Side-chain requirements for a nanobody against a Neobacillus YciI-like protein

A largely helical surface that mixes alanines, methionines and a phenylalanine with long polar side chains poses a problem of balance. A binder must cover the nonpolar patches without burying polar groups that have no partner. The YciI-like protein from Neobacillus presents such a site, and the binder examined here was a 126-residue nanobody. All structures and binding outcomes were computed, so however plausible, they remain unmeasured predictions.

Target sequence: MEQLYFLETAIPKKENWLQNMTEEEKAVMAQHFAYVNQLFSEGKIFFSGACTDGAMGIIIYQAESYESAFEMFQNDPLVKSGITNTDLHPFKAGHMQ

Starting nanobody: QVQLVESGGGLVQPGGSLRLSCAASGSISSITVRGWYRQAPGKQRELVAHITNTGNTNYADSVKGRFTISRDNAKNTVYLQMNSLKPEDTAVYYCNEDDVYYDGDSGRFEIVYVSWGQGTQVTVSS

Co-folded model of the target and the binder:
């Protein structure tokens, strides 16, 4: 089956957010990591990571369609919570080592 | 080391209910994600539901409205109430715990342990 790629972005709403998270926000982030780990083990995630300066986090989903990727995006606890600004875009890798 | 003990599985007719329990001991973090996963023969283990230490829940689409995860922090136990059971819910159900450390100085997270229970069989058939 042909795989397409989709980029989820997550951008903090507040300055210095990563250093000043509430207990609720920390719990949501932990739940987000559990979700991402599960999808990665299922082969649904090509790449995930975060800017070390806190600018954004990203997930690149592998999916057969936009609709499939959007379902995974909507079910991300980080997206559901609204604690960051999140978005989903079609994505194409240019160069990889 | 975190130890997780599941109970409550069994055989039930379609439309029936079961309640799974998972008691934990030895958790090393205050930030935890506790959950249930299931694995049917020939399939990958899939998420059923999580709950955080602050009570946030998340469900797989296939179980929303039928299953409820809950947590009793005093007993260190997580429950999965499974209603309106269907044959496709047949699987071994595993509880799990992710123990997460947060470093407030750097803003970084680390999953320091991932723990799994032994599994409990749920069978839904006529």
């Amino acid at each position: 089956m042909e795989q397409l790629y989709f980029l989820e972005t997550a951008i903090p709403k507040k300055e210095n957010w990563l250093q000043n998270m509430t207990e609720e926000e920390k719990a949501v982030m932990a739940q987000h990591f559990a979700y991402v780990n599960q999808l990665f083990s299922e082969g649904k995630i090509f790449f995930s990571g975060a800017c070390t300066d806190g600018a954004m986090g990203i997930i690149i989903y592998q999916a057969e369609s936009y609709e499939s990727a959007f379902e995974m995006f909507q079910n991300d606890p980080l997206v559901k919570s609204g604690i960051t600004n999140t978005d989903l875009h079609p994505f194409k890798a240019g160069h990889m080592q | 080391q975190v130890q997780l003990v599941e109970s409550g599985g069994g055989l039930v007719q379609p439309g029936g209910s079961l309640r799974l329990s998972c008691a934990a001991s030895g958790s090393i973090s205050s930030i935890t994600v506790r959950g249930w996963y299931r694995q049917a023969p020939g399939k990958q283990r899939e998420l059923v539901a999580h709950i955080t230490n602050t009570g946030n829940t998340n469900y797989a689409d296939s179980v929303k409205g039928r299953f409820t995860i809950s947590r009793d922090n005093a007993k260190n136990t997580v429950y999965l109430q499974m209603n309106s059971l269907k044959p496709e819910d047949t699987a071994v159900y595993y509880c799990n715990e992710d123990d997460v450390y947060y470093d407030g100085d750097s803003g970084r997270f680390e999953i320091v342990y991932v723990s799994w229970g032994q599994g409990t069989q749920v069978t839904v058939s006529s």

Residues are numbered sequentially along each chain, without an antibody scheme. Changes always refer to the nanobody, and its contact partners belong to the target. At the start, the CDR1 and CDR2 loops lay along the helix carrying target Glu24, Ala27 and Gln31, while CDR3 reached target Leu18, Met21 and Phe33. Each variant was compared with the baseline, the best design up to that point.

N56I + D98N gave a predicted gain. In CDR2, Asn56 had hydrogen-bonded to target Glu24, whereas isoleucine packed against Glu24 and Ala27 and kept the backbone hydrogen bond to Gln31. In CDR3, Asp98 had only grazed target Ala34, and the neutral asparagine settled against it. Both changes plausibly suited a helix face with exposed alanine methyl groups, although their contributions could not be separated. This variant became the baseline.

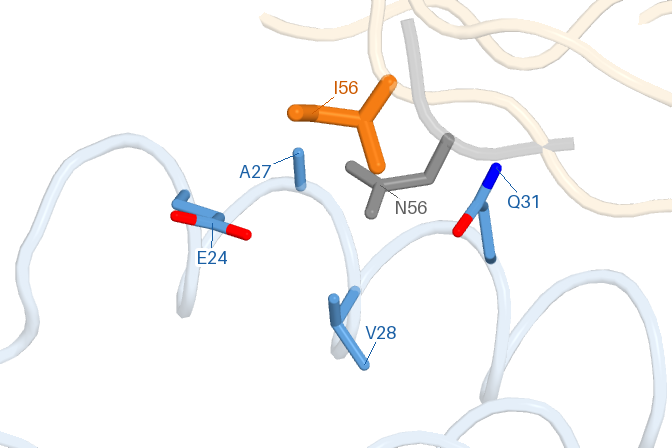
N56I beside target Glu24, Ala27, Val28 and Gln31, with the old side chain gray, the new one orange and target residues blue. Here and below, any dashes link polar atoms that lie close in one sampled model; the description keeps to bonds found in a majority of the models.

I56F + N58D + V114T ranked worse. Phe56 retained the partners of isoleucine, and in CDR2 Asp58 turned the hydrogen bond to target Lys80 into a salt bridge. In CDR3, Thr114 hydrogen-bonded to target Asn37, which valine had scarcely reached. These apparently favorable contacts did not explain the loss.

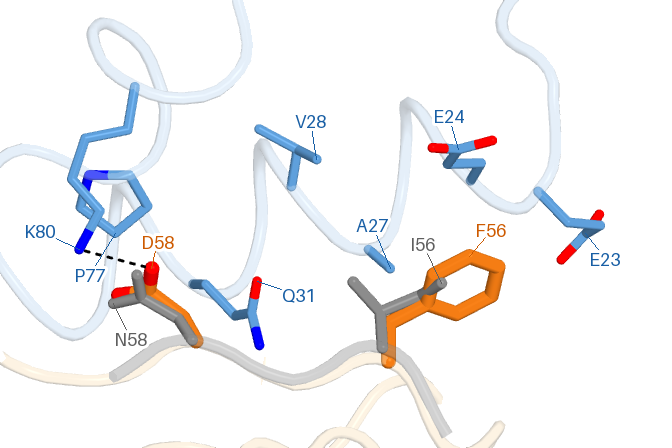
I56F and N58D with target Glu23, Glu24, Ala27, Val28, Gln31, Pro77 and Lys80.

With N58L + Y102F, the modelled interface deteriorated sharply. Leu58 packed against target Pro77 and Lys80 but could not hydrogen-bond to the lysine, and the backbone bond from nanobody Tyr59 to Lys80 also disappeared. In CDR3, Phe102 still lay against target Met21 and Lys26 but lacked the hydroxyl that had bonded to the Leu18 backbone. Removing polar groups at either position may have contributed.

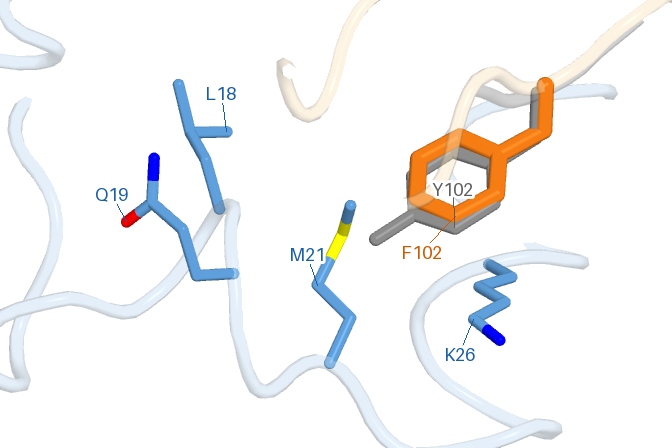
Y102F with target Leu18, Gln19, Met21 and Lys26.

T54W + I111T ranked far worse. Thr54 in CDR2 had been at the fringe of target Ala27, and Ile111 in CDR3 had packed against target Phe33 and Asn37. The variant could not be placed reliably on the target, so its contacts were unknown. Crowding by tryptophan and loss of nonpolar surface at position 111 were both possible causes.

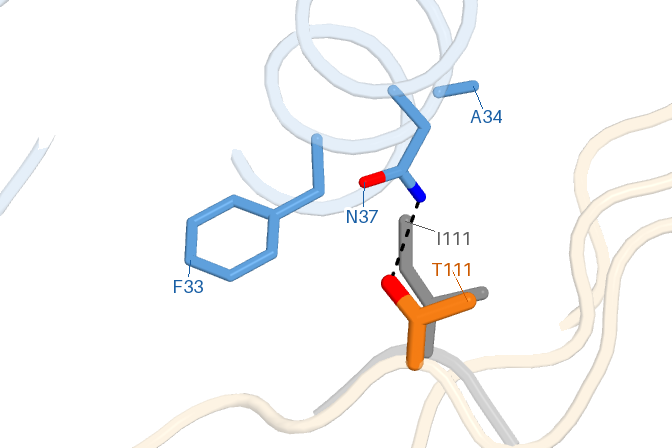
I111T with target Phe33, Ala34 and Asn37.

G104S + D105S + F109V, all in CDR3, produced a large predicted loss. Both serines, like the residues they replaced, only brushed the region around target Gln19. Phe109 had spanned target Met21, Met29 and Phe33, whereas valine reached Phe33 alone. A short, branched side chain was probably unable to cover this patch.

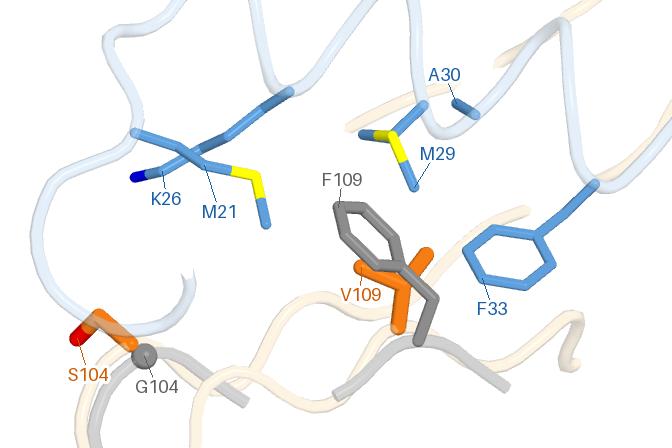
F109V and G104S with target Met21, Lys26, Met29, Ala30 and Phe33.

N58T + Y102N + D105P was predicted to be harmful. Thr58 hydrogen-bonded to target Gln31 instead of Lys80, though it packed against Pro77 and Lys80. Asn102 stayed on target Lys26 but lost Met21 and the bond to Leu18, while Pro105 remained peripheral. Nanobody Glu46 also approached the like-charged target Glu71. The new bond apparently did not offset these costs.

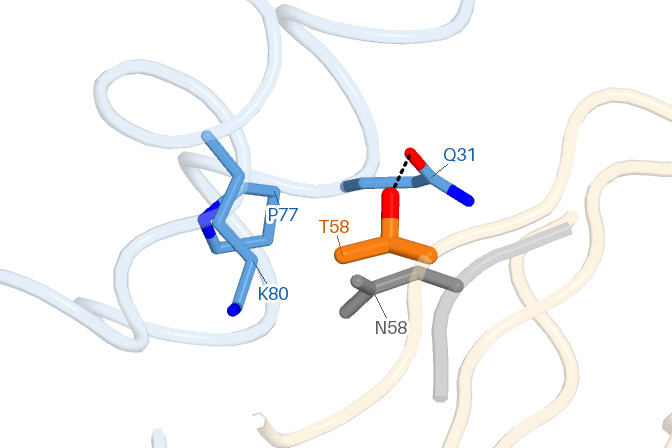
N58T with target Gln31, Pro77 and Lys80.

N58Q + N98F ranked much worse. Glutamine preserved the amide at position 58 and the contact with target Pro77, but lost the hydrogen bond to Lys80, suggesting that side-chain length mattered. Phe98 extended its packing from target Ala34 to Asn37, while nanobody Ile111 lost contact with target Phe33. The added ring may have disturbed neighboring packing.

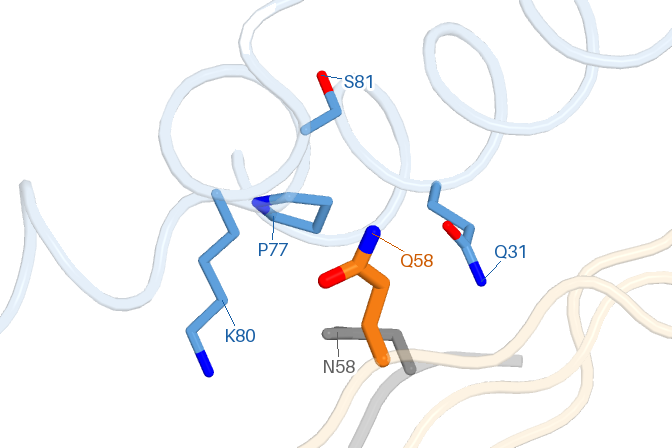
N58Q with target Gln31, Pro77, Lys80 and Ser81.

For Y102L + V114I, a large loss was predicted. Leu102 kept the packing against target Met21 and Lys26 without the hydrogen bond to Leu18, and Ile114 came little closer to target Asn37 than valine had. Nanobody Ile56 also slipped off target Glu24. Nonpolar bulk alone seemed a poor substitute for tyrosine, although that change was not isolated.

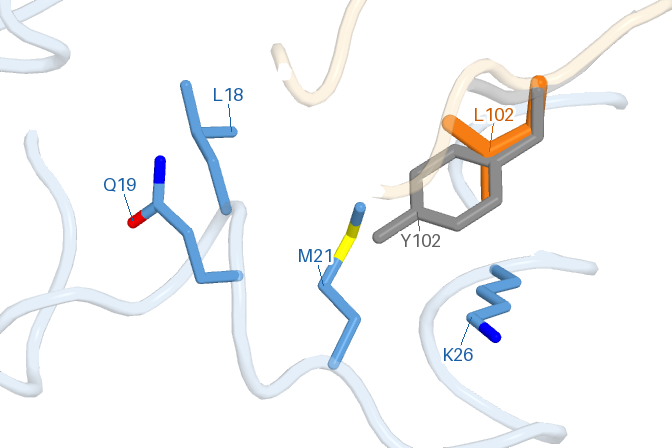
Y102L with target Leu18, Gln19, Met21 and Lys26.

S29G + R108Y improved the modelled interface. Position 29 in CDR1 had no stable partner before or after. In CDR3, Arg108 had skimmed target Thr52, and tyrosine made no persistent contact. Nanobody Ile31 picked up packing against target Lys26, but the contacts offered little explanation for the gain. Both changes were carried into the new baseline.

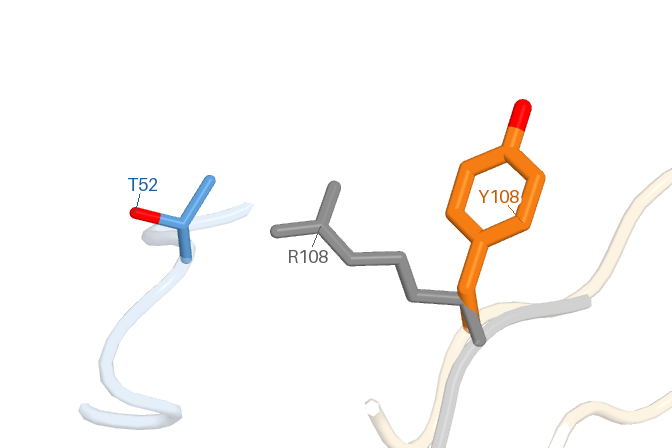
R108Y with target Thr52.

Y101D + S106T + F109Q, all in CDR3, ranked better. Position 101 remained without a steady partner, and Thr106 kept the backbone hydrogen bond to target Gln19. Gln109 gave up the phenylalanine's contact with target Met21, but packed against Met29, Ala30 and Phe33 and hydrogen-bonded to the backbone of Lys26 and Ala30. Glutamine plausibly suited this patch by combining a nonpolar stem with a polar tip.

Nanobody Tyr108 now packed against target Leu18 and Thr52 and bonded to the Thr52 backbone. Nanobody Tyr102 lost its bond to Leu18, which was therefore dispensable in this setting. The three changes entered the baseline together.

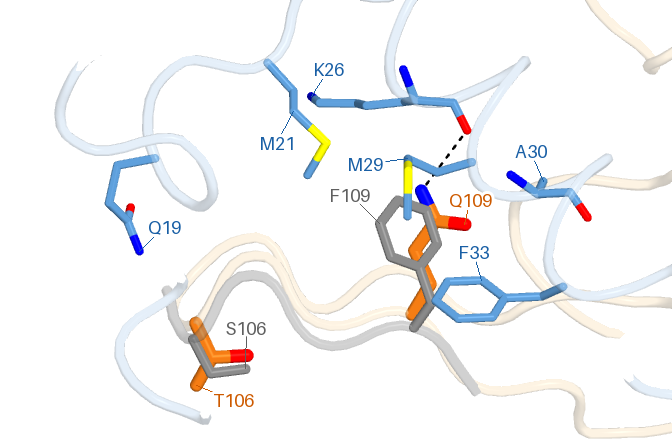
F109Q and S106T with target Gln19, Met21, Lys26, Met29, Ala30 and Phe33.

T54S + Y59N + I111T was predicted to be very harmful. In CDR2, Ser54 stayed marginal to target Ala27, and Asn59 preserved the backbone bond to target Lys80. Thr111 traded packing against target Phe33 and Asn37 for a hydrogen bond to Asn37. As the clearest difference, the lost cover over the aromatic ring was the likeliest cause.

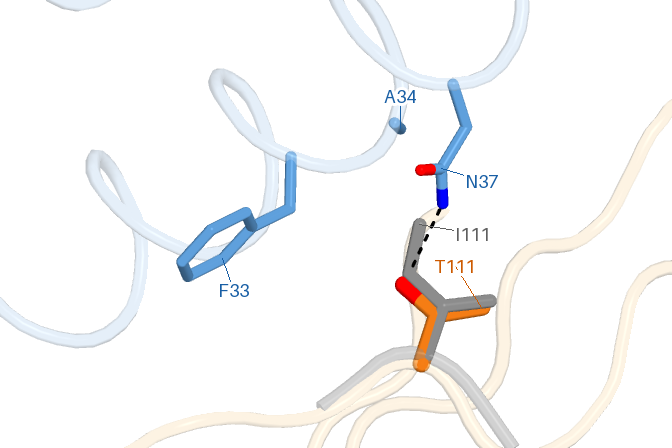
I111T with target Phe33, Ala34 and Asn37.

G104P + Y108L + V114W was predicted to be harmless, ranking about level with the baseline. Pro104 remained at the edge of target Gln19. Leu108 kept the packing against target Leu18 and Thr52 without tyrosine's hydrogen bond, and Trp114 made firmer contact with target Asn37 than valine had. Either that bond mattered little or the new contacts compensated. The baseline was retained.

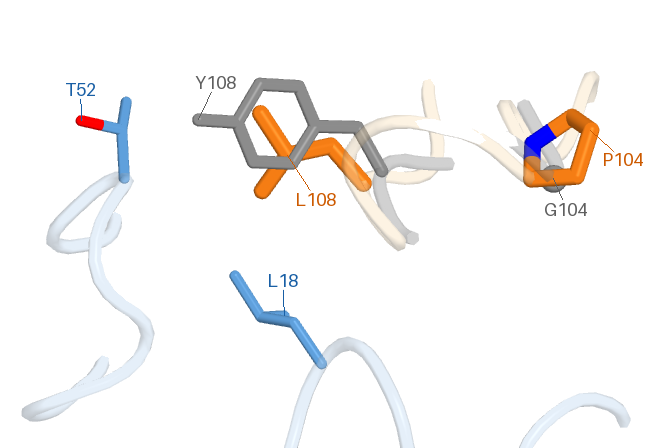
Y108L and G104P with target Leu18 and Thr52.

The modelled interface deteriorated markedly with I56A + D105L. Ala56 kept the backbone bond to target Gln31 but no longer packed against Glu24 and Ala27, presumably because a methyl group was too short. Leu105 lost the backbone bond to target Gln19 that Asp105 made in this baseline. Either loss could have been responsible.

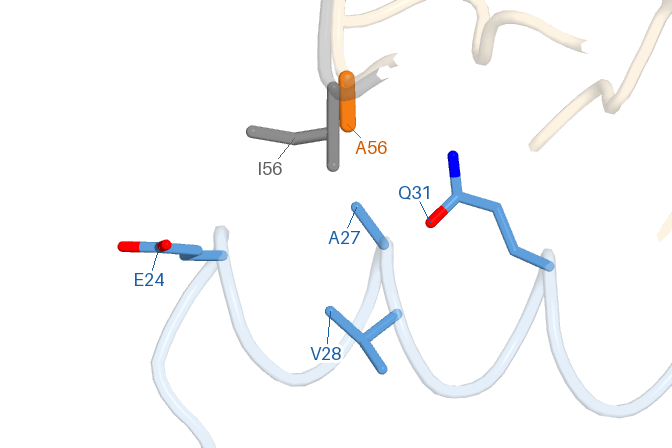
I56A with target Glu24, Ala27, Val28 and Gln31.

I56N + G107I led to a large predicted loss. The restored Asn56 contacted target Ala27 and Gln31 but not Glu24. In CDR3, Ile107 packed against target Leu18, Met21 and Met29, where glycine had made only glancing contacts. However, the nanobody shifted, with Tyr108 leaving target Thr52 and Tyr102 moving toward target Phe33. The added bulk may have displaced the loop.

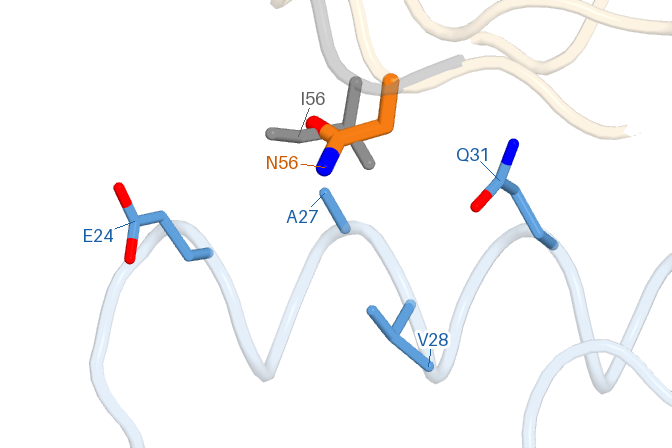
I56N with target Glu24, Ala27, Val28 and Gln31.

I51W + Y108W ranked far below the baseline. In CDR2, Ile51 had lightly touched target Gln31, and tryptophan found no stable partner. Trp108 packed against target Ala50, abandoning Leu18 and Thr52, and nanobody Asn58 lost its bond to target Lys80. The large indole rings may have fitted poorly at either position.

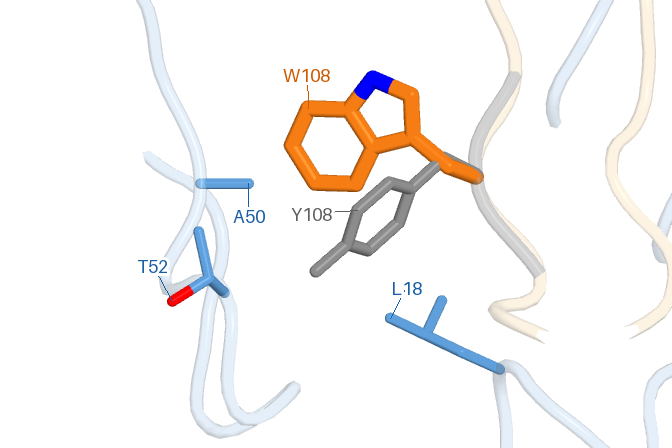
Y108W with target Leu18, Ala50 and Thr52.

T106D + I111L was predicted to be strongly harmful. Asp106 lost the backbone bond to target Gln19, and Leu111 kept target Asn37 but lost Phe33. Because leucine and isoleucine are isomers, the lost contact suggested that branching mattered as well as hydrophobicity, although the effect of T106D could not be separated.

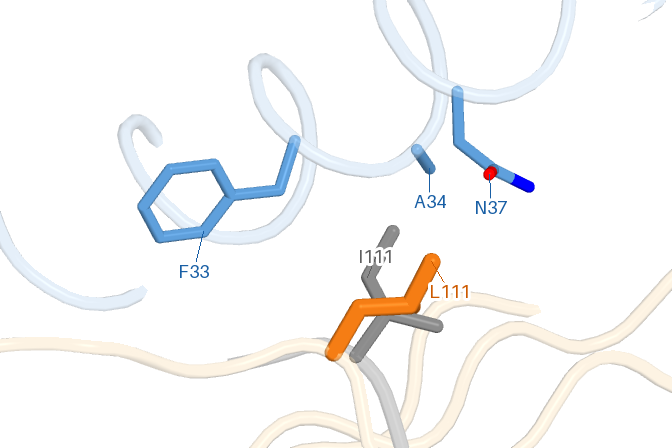
I111L with target Phe33, Ala34 and Asn37.

The best design overall carried S29G + N56I + D98N + Y101D + S106T + R108Y + F109Q. It ranked far better than the starting nanobody, and its interface was predicted with confidence.

Final nanobody: QVQLVESGGGLVQPGGSLRLSCAASGSIGSITVRGWYRQAPGKQRELVAHITNTGITNYADSVKGRFTISRDNAKNTVYLQMNSLKPEDTAVYYCNENDVDYDGDTGYQEIVYVSWGQGTQVTVSS

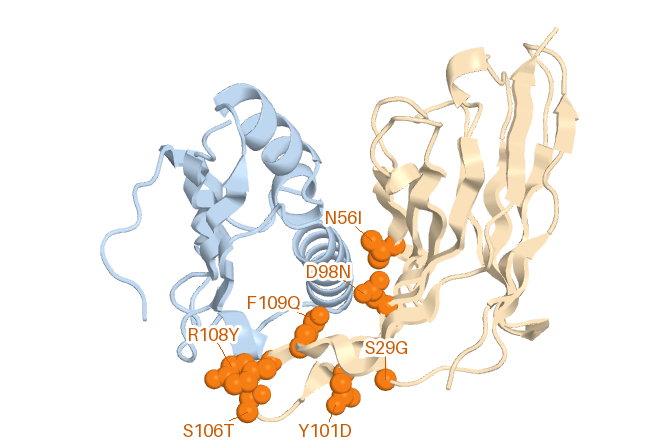
The whole final complex, with the target pale blue, the nanobody pale orange and side chains that differ from the start as orange spheres.

Since changes always came in groups, the preferences of this target remain inferences. On the CDR2 side, the predictions favored a medium-sized nonpolar residue such as Ile56 against target Glu24 and Ala27, and the short, neutral amide of Asn58 at target Lys80. In CDR3, they favored Asn98 against target Ala34 and Tyr102 on target Lys26. The patch around target Met29 and Phe33 was best served by Gln109, which could both pack and bond to the backbone, together with the branched Ile111. Serine or threonine at position 106 kept the backbone bond to target Gln19, and tyrosine or leucine at position 108 covered target Leu18 and Thr52.

The predictions disfavored variants that shortened the side chains at positions 56 or 109, replaced Asn58, Tyr102 or Ile111, or added bulk at positions 51, 54, 98 or 107. Tryptophan at position 108 also accompanied a large predicted loss. An extra hydrogen bond or salt bridge did not by itself ensure a better ranking, and the favored design combined its polar contacts with close packing along the target helix.